Substitutions in a minibinder against a ROK family protein

The target was a ROK family protein from the FCB group.

Target sequence: MILAIDIGGTQYRLAAVDARGVIKRLVRGKTDAGAGASWMIEQIVGKGSRLCREWTFEACGIGFGGPVDFDEQRVISSTHVLGWDDLPLGEVIGDALGIPAVFDNDANLGALGELTFGAGRGCRHLVYYTISTGIGGGVILDGEIYRGANGQAGELGHVPILIDGPVCACGNRGCLEALCSGPSIARRAMEALRSGARSPRLRETLREEDEVSAKDVAEAAEMGDSLGRALMRETVDYLSLGVAAAVNAFAPDRVVVGGGVARAGRILLDPLRTAVASRVMPVHRDLVHISRATRGDRSVLLGASALARRSL

Starting binder sequence: MSVWEQLMEAFGFNPPDPEQARELRRILYIVLRHKFFRLHGEDGSDDEFERWLRRYVEERRERYRRRR

Predicted structure:
């Protein structure tokens, strides 16, 4: 058994995971970012200790929602939570629980989870995107997470795709995330509606809920709403620039797309495949394989378990 | 130097300000109290924890020095 932990911005999770990737127990809670890292560690260690009384764990794997120095096993930083900077998180949790622990960035572990147990099985070279409130990325080369010279490779959401584009949370302009995240799609929908665009379905949603989400846009597009379809086409156009660049750069066996926006399914992925195939170098056209993540919101937990097992 | 300052040094921590140092101390307290309970039971007194902690810090400082 492996203890898998996912420390997210809105929730945290602990899971008992067997060697086949079956989750035997899942415990979760809401993240209180205002309470600092000490509060989170108290939750993790408290719940983890209770699980250790029920299960015998060989190791612990941890996904962290922020930049990680993997070689030193330290958190680099967190923008909103006091106490994470330079913390040797694996050693801290491992000492408390009495089991060896290892951790990495959550998007890297999403990629590893899909490679090991999901849509990326059988691949050696994988590019992973998770599209939700932001865009995370992970790159697998030769069956291994590619971390680059400083450990921060695979930040595919921050590849610039539009000169003078919108400001991204990272401080740059025109990042893929700033154009294709859930909030970015929602923002364009709201701008269109304020400009008088005709959309009976999205206007009804706005009246009922005071806002329009990326999920609402995708559902409207699926139902035939012309504004919803136009917004999804625009999103595909931007997203395909980033994905085509990654295909040209890495020549992966497969691109896997997860996160809440990927729940749009075929309304996103079918046109994305077409757009990417038209933008890559001709030599790559027959190698464009884009799949939806099959482990959903569990890719990170499964990747954390796979990381821990590889470290044994 | 306090036990906690010695422990921060032994872990290689260098917090840039007092607020981060306080948060780190809270983290180390939580972790080491749980480790102590796991090894010695919840019945351990604060005095027993303090004695255990001083020994733990010294052992950790020895490992840290050897790696350098």
């Amino acid at each position: 058994m492996i203890l898998a932990i996912d420390i997210g911005g809105t929730q945290y999770r602990l899971a008992a995971v067997d060697a086949r990737g079956v989750i035997k127990r899942l415990v979760r809670g809401k993240t209180d970012a205002g309470a600092g890292a000490s509060w989170m560690i108290e939750q993790i260690v408290g719940k983890g200790s209770r699980l250790c009384r029920e299960w015998t764990f060989e190791a612990c794997g941890i996904g962290f929602g922020g930049p990680v120095d993997f070689d030193e096993q330290r958190v680099i930083s967190s923008t909103h939570v006091l106490g994470w900077d330079d913390l040797p998180l694996g050693e801290v949790i491992g000492d408390a629980l009495g089991i060896p622990a290892v951790f990495d960035n959550d998007a890297n572990l999403g990629a590893l989870g899909e490679l090991t147990f999901g849509a990326g099985r059988g691949c050696r070279h994988l590019v992973y995107y998770t599209i939700s409130t932001g865009i995370g990325g992970g790159v697998i080369l030769d069956g291994e997470i590619y971390r680059g010279a400083n450990g921060q490779a695979g930040e595919l959401g921050h590849v610039p795709i539009l000169i003078d584009g919108p400001v991204c949370a990272c401080g740059n302009r025109g990042c893929l995330e700033a154009l294709c995240s859930g909030p970015s799609i929602a923002r364009r929908a709201m701008e269109a509606l304020r400009s008088g665009a005709r959309s009976p379905r999205l206007r009804e949603t706005l009246r009922e809920e005071d806002e329009v989400s990326a999920k609402d846009v995708a559902e409207a597009a699926e139902m035939g709403d012309s504004l919803g379809r136009a917004l999804m086409r625009e999103t595909v156009d931007y997203l395909s620039l980033g994905v085509a660049a990654a295909v040209n750069a890495f020549a992966p066996d497969r691109v896997v797309v997860g996160g809440g926006v990927a729940r749009a399914g075929r309304i996103l992925l079918d046109p994305l495949r077409t757009a990417v195939a038209s933008r890559v170098m001709p030599v790559h056209r027959d190698l464009v394989h884009i799949s939806r993540a099959t482990r959903g919101d569990r890719s990170v937990l499964l990747g954390a378990s796979a990381l821990a097992r590889r470290s044994l | 130097m306090s036990v906690w300052e010695q422990l921060m040094e032994a872990f290689g921590f260098n917090p840039p300000d007092p607020e981060q140092a306080r948060e780190l101390r809270r983290i180390l307290y939580i972790v080491l109290r749980h480790k102590f309970f796991r090894l010695h039971g919840e019945d351990g007194s604060d005095d027993e924890f303090e004695r255990w902690l001083r020994r733990y810090v010294e052992e950790r400082r020895e490992r840290y020095r050897r790696r350098r």

All structures and outcomes here were predicted by computation, and none was measured.

Trial 1 combined I27M, I30R and Y56L. The binder's Ile27 lay among target Ala37, Ser38, Ile41, Gly83 and Leu87, its Ile30 touched target Ser38 and Glu42, and its Tyr56 hydrogen-bonded to target Asp95. Predicted binding by the variant trailed far behind that of the starting design, which remained the running best. The variant could not be placed reliably on the target. Longer side chains may have fitted poorly on the binder's second helix, but no single substitution could be blamed.

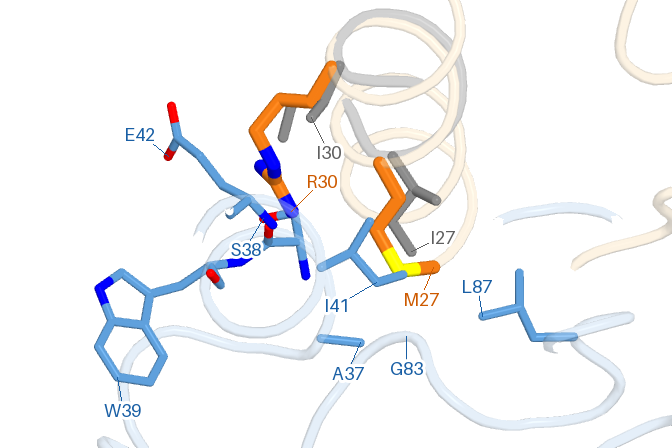
I27M and I30R laid onto the earlier pose near target Ser38, Ile41 and Glu42, with old side chains gray, new ones orange and target residues blue. In every panel, a dashed line is a polar contact in that particular model; a bond that most other predictions lack is treated as absent in the text.

Trial 2 made F13L, D17N and L24Q. The binder's Phe13 rested on target Leu87 and Pro88, its Asp17 had no lasting contact, and its Leu24 grazed target Leu87. With the running best as the baseline, the substitutions greatly raised predicted affinity and were carried forward. Binder Leu13 kept the old contacts and added target Asp86. Binder Gln24 hydrogen-bonded to the backbone of target Gly83 and Asp85, and binder Gln20 gained a bond to that of Gly83. An amide pairing with exposed loop backbone probably helped, although its share was not isolated.

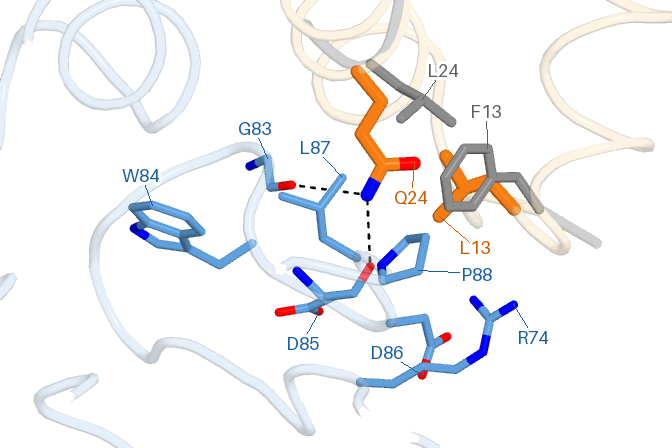
F13L and L24Q beside the target loop from Gly83 to Pro88.

Trial 3 paired I27Y with V31N. The binder's Ile27 sat in the patch around target Ile41 and Leu87, and its Val31 met target Val92 and Ala96. The pair left the design a far weaker binder in the predictions and was dropped. No dependable bound structure emerged. A bulky ring may have crowded the site, or a polar amide may have suited the nonpolar surface poorly.

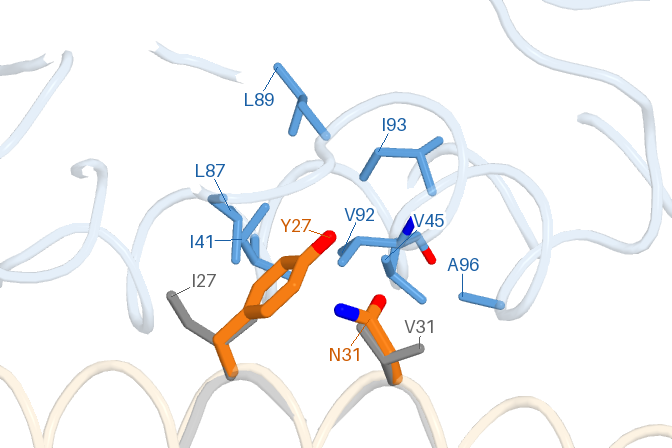
I27Y and V31N laid onto the earlier pose near target Ile41, Leu87, Val92 and Ala96.

Trial 4 introduced G12A, E19Q and R26K. Binder Gly12 brushed target Arg74, while binder Glu19 and Arg26 leaned on target Leu82 and Ser38, respectively. Computed binding by the variant resembled that of the running best, which was retained. Binder Gln19 and Lys26 kept the same partners, suggesting that neither contact needed the exact original end group. The binder's Ala12 formed a backbone hydrogen bond to target Arg74, while its Phe11 lost target Pro88.

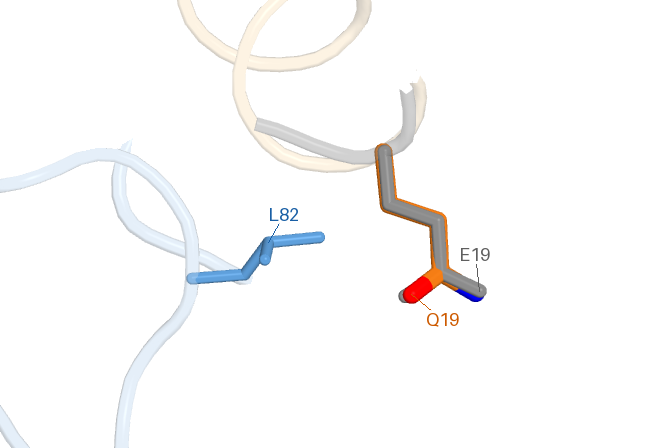
E19Q next to target Leu82.

Trial 5 tested Q20L, V31A and H34A. Binder Gln20 touched target Leu82 and bonded to the Gly83 backbone, binder Val31 met target Val92 and Ala96, and binder His34 met target Val45 and Ala96. Relative to the running best, the set raised modelled affinity and was adopted. Binder Leu20 lay against target Leu82 and Gly83, while the alanines at 31 and 34 kept target Val92 and Ala96, respectively. Binder Arg60 gained a salt bridge to target Asp95. Leucine against leucine may have outweighed the lost hydrogen bond, or the smaller side chains may have let the helix settle better.

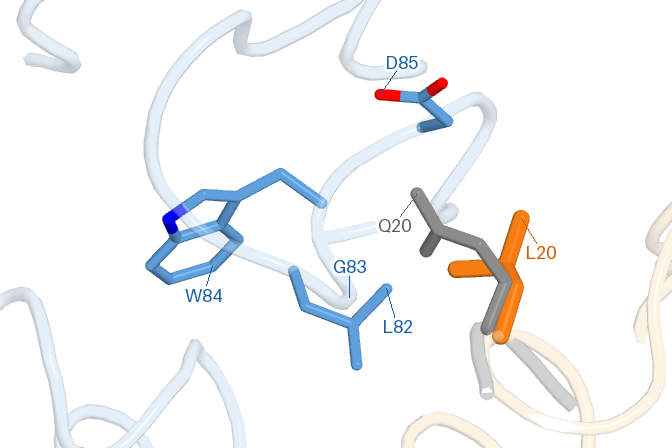
Q20L beside target Leu82 and Gly83.

Trial 6 combined E23D, L28H and A34R. Binder Glu23 hydrogen-bonded to the backbone of target Ala37 and Ser38 and to the Ser38 side chain, and also touched target Leu82 and Gly83. The binder's Leu28 skimmed target Val92, and its Ala34 met target Ala96. The substitutions left a much weaker predicted binder and were discarded. Binder Asp23 held only target Ser38, probably being too short to span helix and loop. The binder's His28 reached target Pro88 and its Arg34 added target Val45 and Ser49, but its Leu13 lost target Leu87 and Pro88.

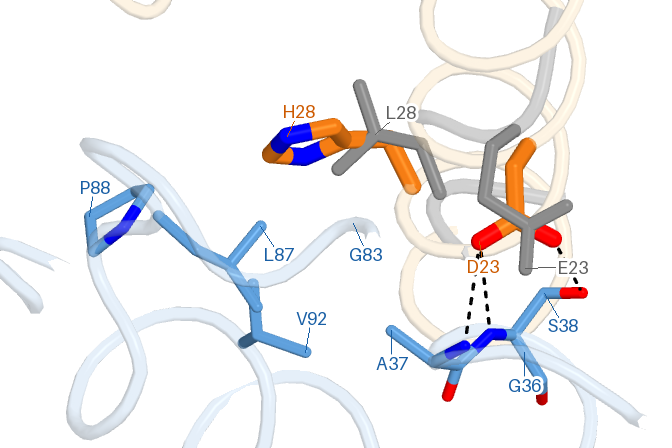
E23D and L28H near target Ala37, Ser38, Pro88 and Val92.

Trial 7 made G12W, Q24D and R26S. Binder Gly12 had a backbone hydrogen bond to target Arg74, binder Gln24 bonded to the backbone of target Gly83 and Asp85, and binder Arg26 touched target Ser38. Predicted binding by the variant fell far short of that of the running best, and it was set aside. Its placement was too uncertain to read contacts. Aspartate cannot donate hydrogen bonds as glutamine does and may have been repelled by target Asp85, though tryptophan could also have strained the binder's loop.

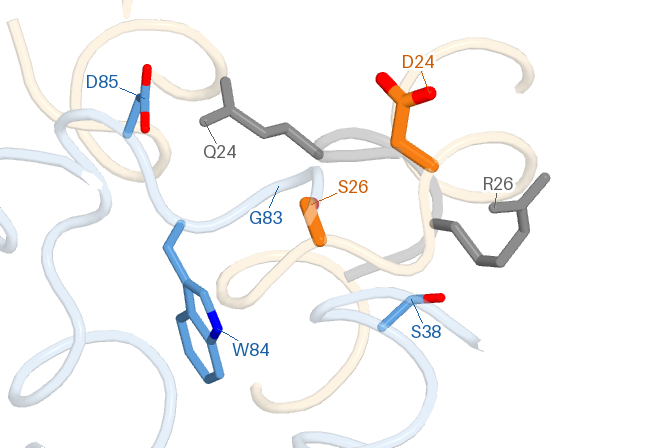
Q24D and R26S laid onto the earlier pose near target Ser38, Gly83 and Asp85.

Trial 8 paired E23L with R60K. Binder Glu23 linked target Ala37 and Ser38 with the loop at Leu82, and binder Arg60 formed salt bridges with target Glu91 and Asp95. Against the running best, the pair sharply lowered computed affinity and was not kept. Binder Lys60 preserved the salt bridges, whereas binder Leu23 touched only target Leu82. The likelier cause was therefore the loss of glutamate's hydrogen bonds, which a hydrocarbon side chain cannot replace.

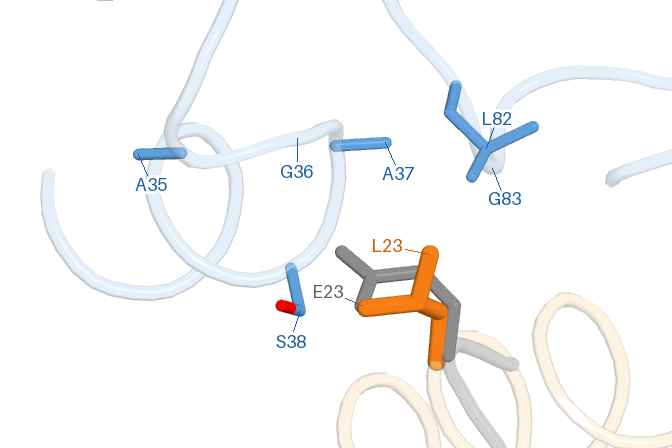
E23L among target Ala37, Ser38, Leu82 and Gly83.

Trial 9 introduced F11Y and W52F. Binder Phe11 rested on target Pro88 and Glu91 and had a backbone hydrogen bond to target Arg74, while binder Trp52 made no persistent contact. The pair left the design a stronger predicted binder, and it became the running best. Binder Tyr11 kept those contacts, added target Val92 and hydrogen-bonded to target Asp95, which lost its salt bridge with binder Lys35. The new hydroxyl plausibly helped, but an indirect effect of W52F could not be excluded.

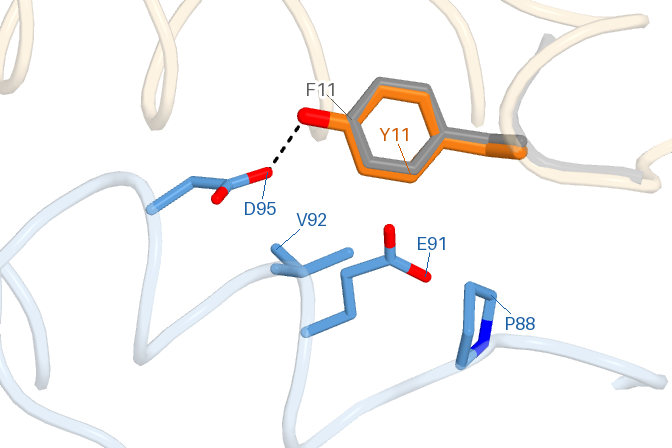
F11Y against target Pro88, Glu91, Val92 and Asp95.

Trial 10 tested M8L, E19A and R51A. Of the binder residues replaced, only Glu19 steadily touched the target, at Leu82. Modelled binding by the variant was close to that of the running best, which stayed in place. Binder Ala19 scarcely reached target Leu82, and binder Leu13 picked up target Asp86. The contact at position 19 seemed to contribute little.

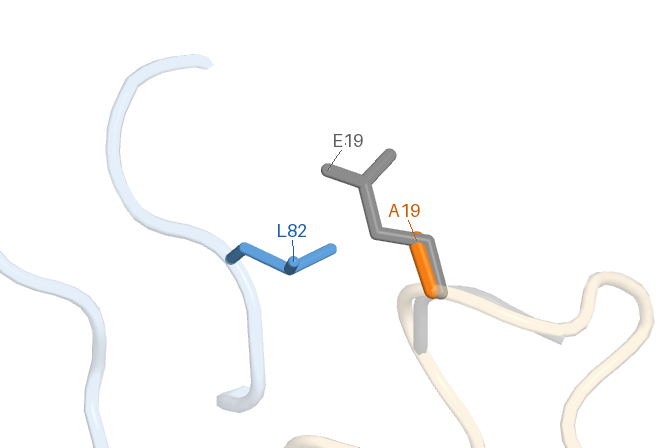
E19A near target Leu82.

Trial 11 combined E19A with R54A. Binder Glu19 again started against target Leu82, and binder Arg54 had no regular target partner. With the running best as the reference, the pair kept expected affinity near baseline and was not adopted. The Leu82 contact faded as before, supporting the inference that it was dispensable.

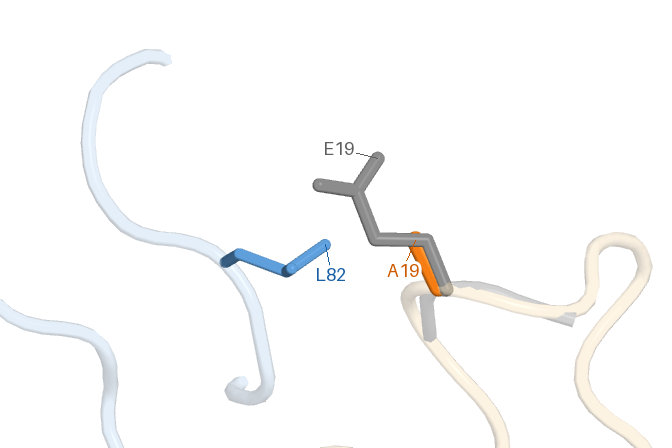
E19A shown with target Leu82.

Trial 12 made E23S and I30H. Binder Glu23 held its hydrogen bonds to target Ala37 and Ser38, and binder Ile30 covered target Ser38, Ile41 and Glu42. The substitutions left a weaker binder by prediction and were dropped. The binder's Ser23 hardly reached the target, and its His30 retained only target Glu42. Like aspartate earlier, serine suggested that position 23 needed length as well as polarity, though the reduced packing at 30 may also have mattered.

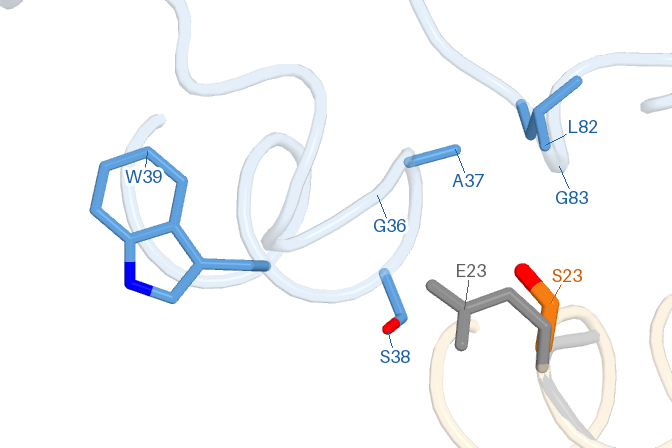
E23S near target Ala37, Ser38 and Gly83.

Trial 13 paired P16G with Y56F. Binder Pro16 had no stable target contact, and binder Tyr56 hydrogen-bonded to target Asp95. Predicted binding by the variant roughly matched that of the running best, which was kept. Binder Phe56 still lay against target Asp95. The hydroxyl appeared expendable, perhaps because binder Tyr11 also bonded to that aspartate.

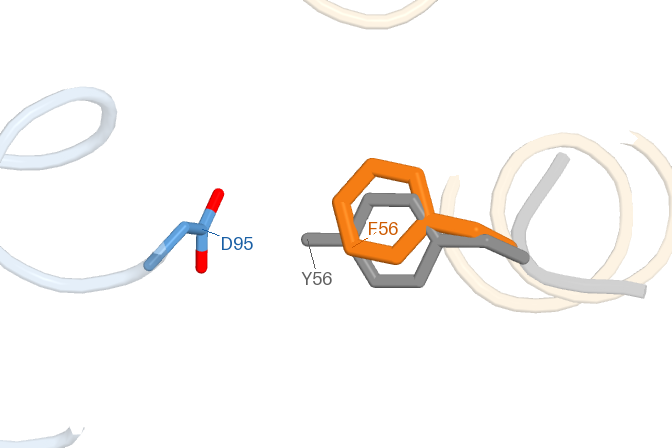
Y56F beside target Asp95.

Trial 14 introduced I27V and R55A. Binder Ile27 contacted target Ala37, Ser38, Ile41 and Leu87, while binder Arg55 had no consistent target partner. Compared with the running best, the pair held computed affinity at about baseline and was not carried forward. Binder Val27 reached the same residues. A compact, branched side chain apparently sufficed, whereas methionine and tyrosine had appeared in far poorer variants.

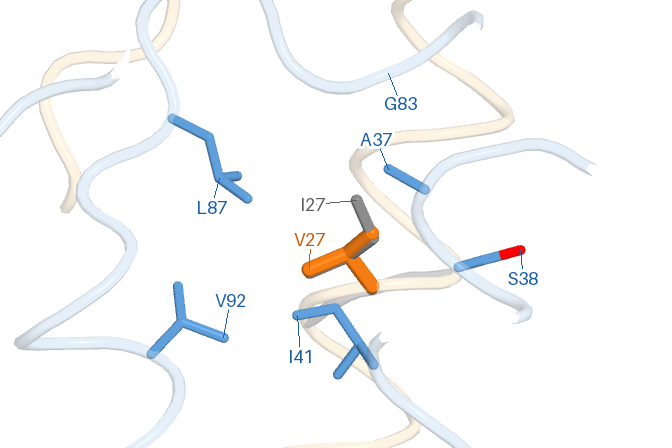
I27V among target Ala37, Ser38, Ile41 and Leu87.

Trial 15 tested Q24N, I30V and A31L. Binder Gln24 bonded to the backbone of target Gly83 and Asp85, binder Ile30 met target Ser38, Ile41 and Glu42, and binder Ala31 lightly touched target Val92 and Ala96. The set left the design a weaker modelled binder and was discarded. Binder Asn24 lost the hydrogen bonds, probably for lack of reach, and binder Val30 lost target Ser38. Binder Leu31 met target Val92 while binder Tyr11 lost that contact, so crowding may have contributed.

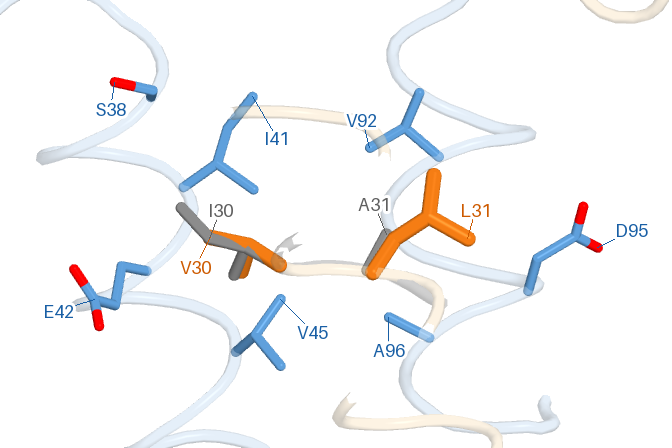
I30V and A31L near target Ile41, Glu42, Val92 and Ala96.

Trial 16 combined R26N, I30R and R38L. Binder Arg26 touched target Ser38, and binder Ile30 met target Ser38, Ile41 and Glu42. Binder Arg38 bonded to the backbone of target Asp95 and Ala96 and lay along Leu97 and Gly98. Computed binding by the variant trailed that of the running best, which stood. Binder Arg30 formed a salt bridge with target Glu42 but lost Ile41, and binder Asn26 and Leu38 made only glancing contact. The new charge pair apparently could not repay the lost packing and backbone bonds.

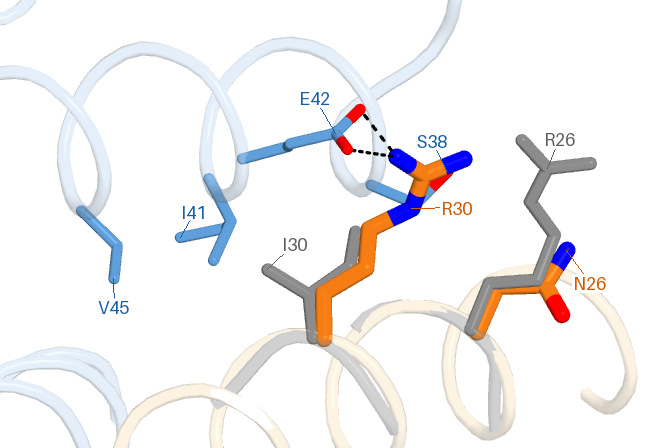
I30R and R26N near target Ser38, Ile41 and Glu42.

The best design overall came from trial 9 and carried F11Y, F13L, D17N, Q20L, L24Q, V31A, H34A and W52F. It was predicted to bind far better than the starting design, with a confidently modelled interface.

Final binder sequence: MSVWEQLMEAYGLNPPNPELAREQRRILYIALRAKFFRLHGEDGSDDEFERFLRRYVEERRERYRRRR

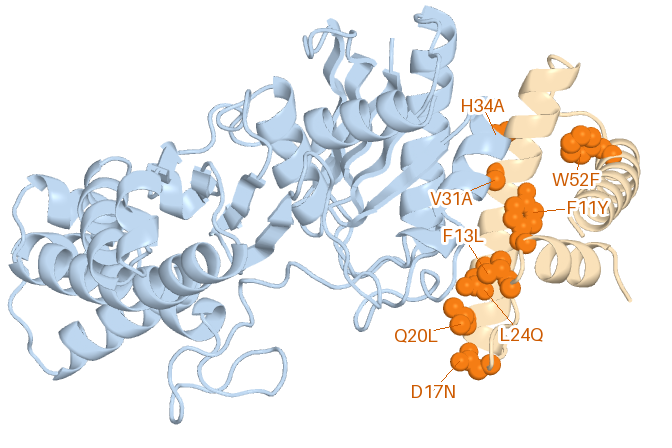
The final complex, with the target pale blue, the binder pale orange and side chains that differ from the start as orange spheres.

The predictions favored long polar side chains that reached the target's backbone: binder Glu23 at the start of the target helix bearing Ala37 and Ser38, binder Gln24 at the target's Gly83 loop, and probably binder Arg38 at the helix end near target Ala96. Around these, they favored nonpolar packing from binder Leu13, Leu20, Ile30 and isoleucine or valine at 27, with alanines at 31 and 34. Binder Tyr11 and a positive charge at 60 suited target Glu91 and Asp95, while binder position 19 and the hydroxyl at 56 tolerated change.

Because substitutions came in groups, these preferences remained inferences. On that basis, the predictions favored avoiding shorter side chains at binder positions 23 and 24, leucine at 23 or 38, bulk at 27, large or polar residues at 31, and arginine or histidine at 30.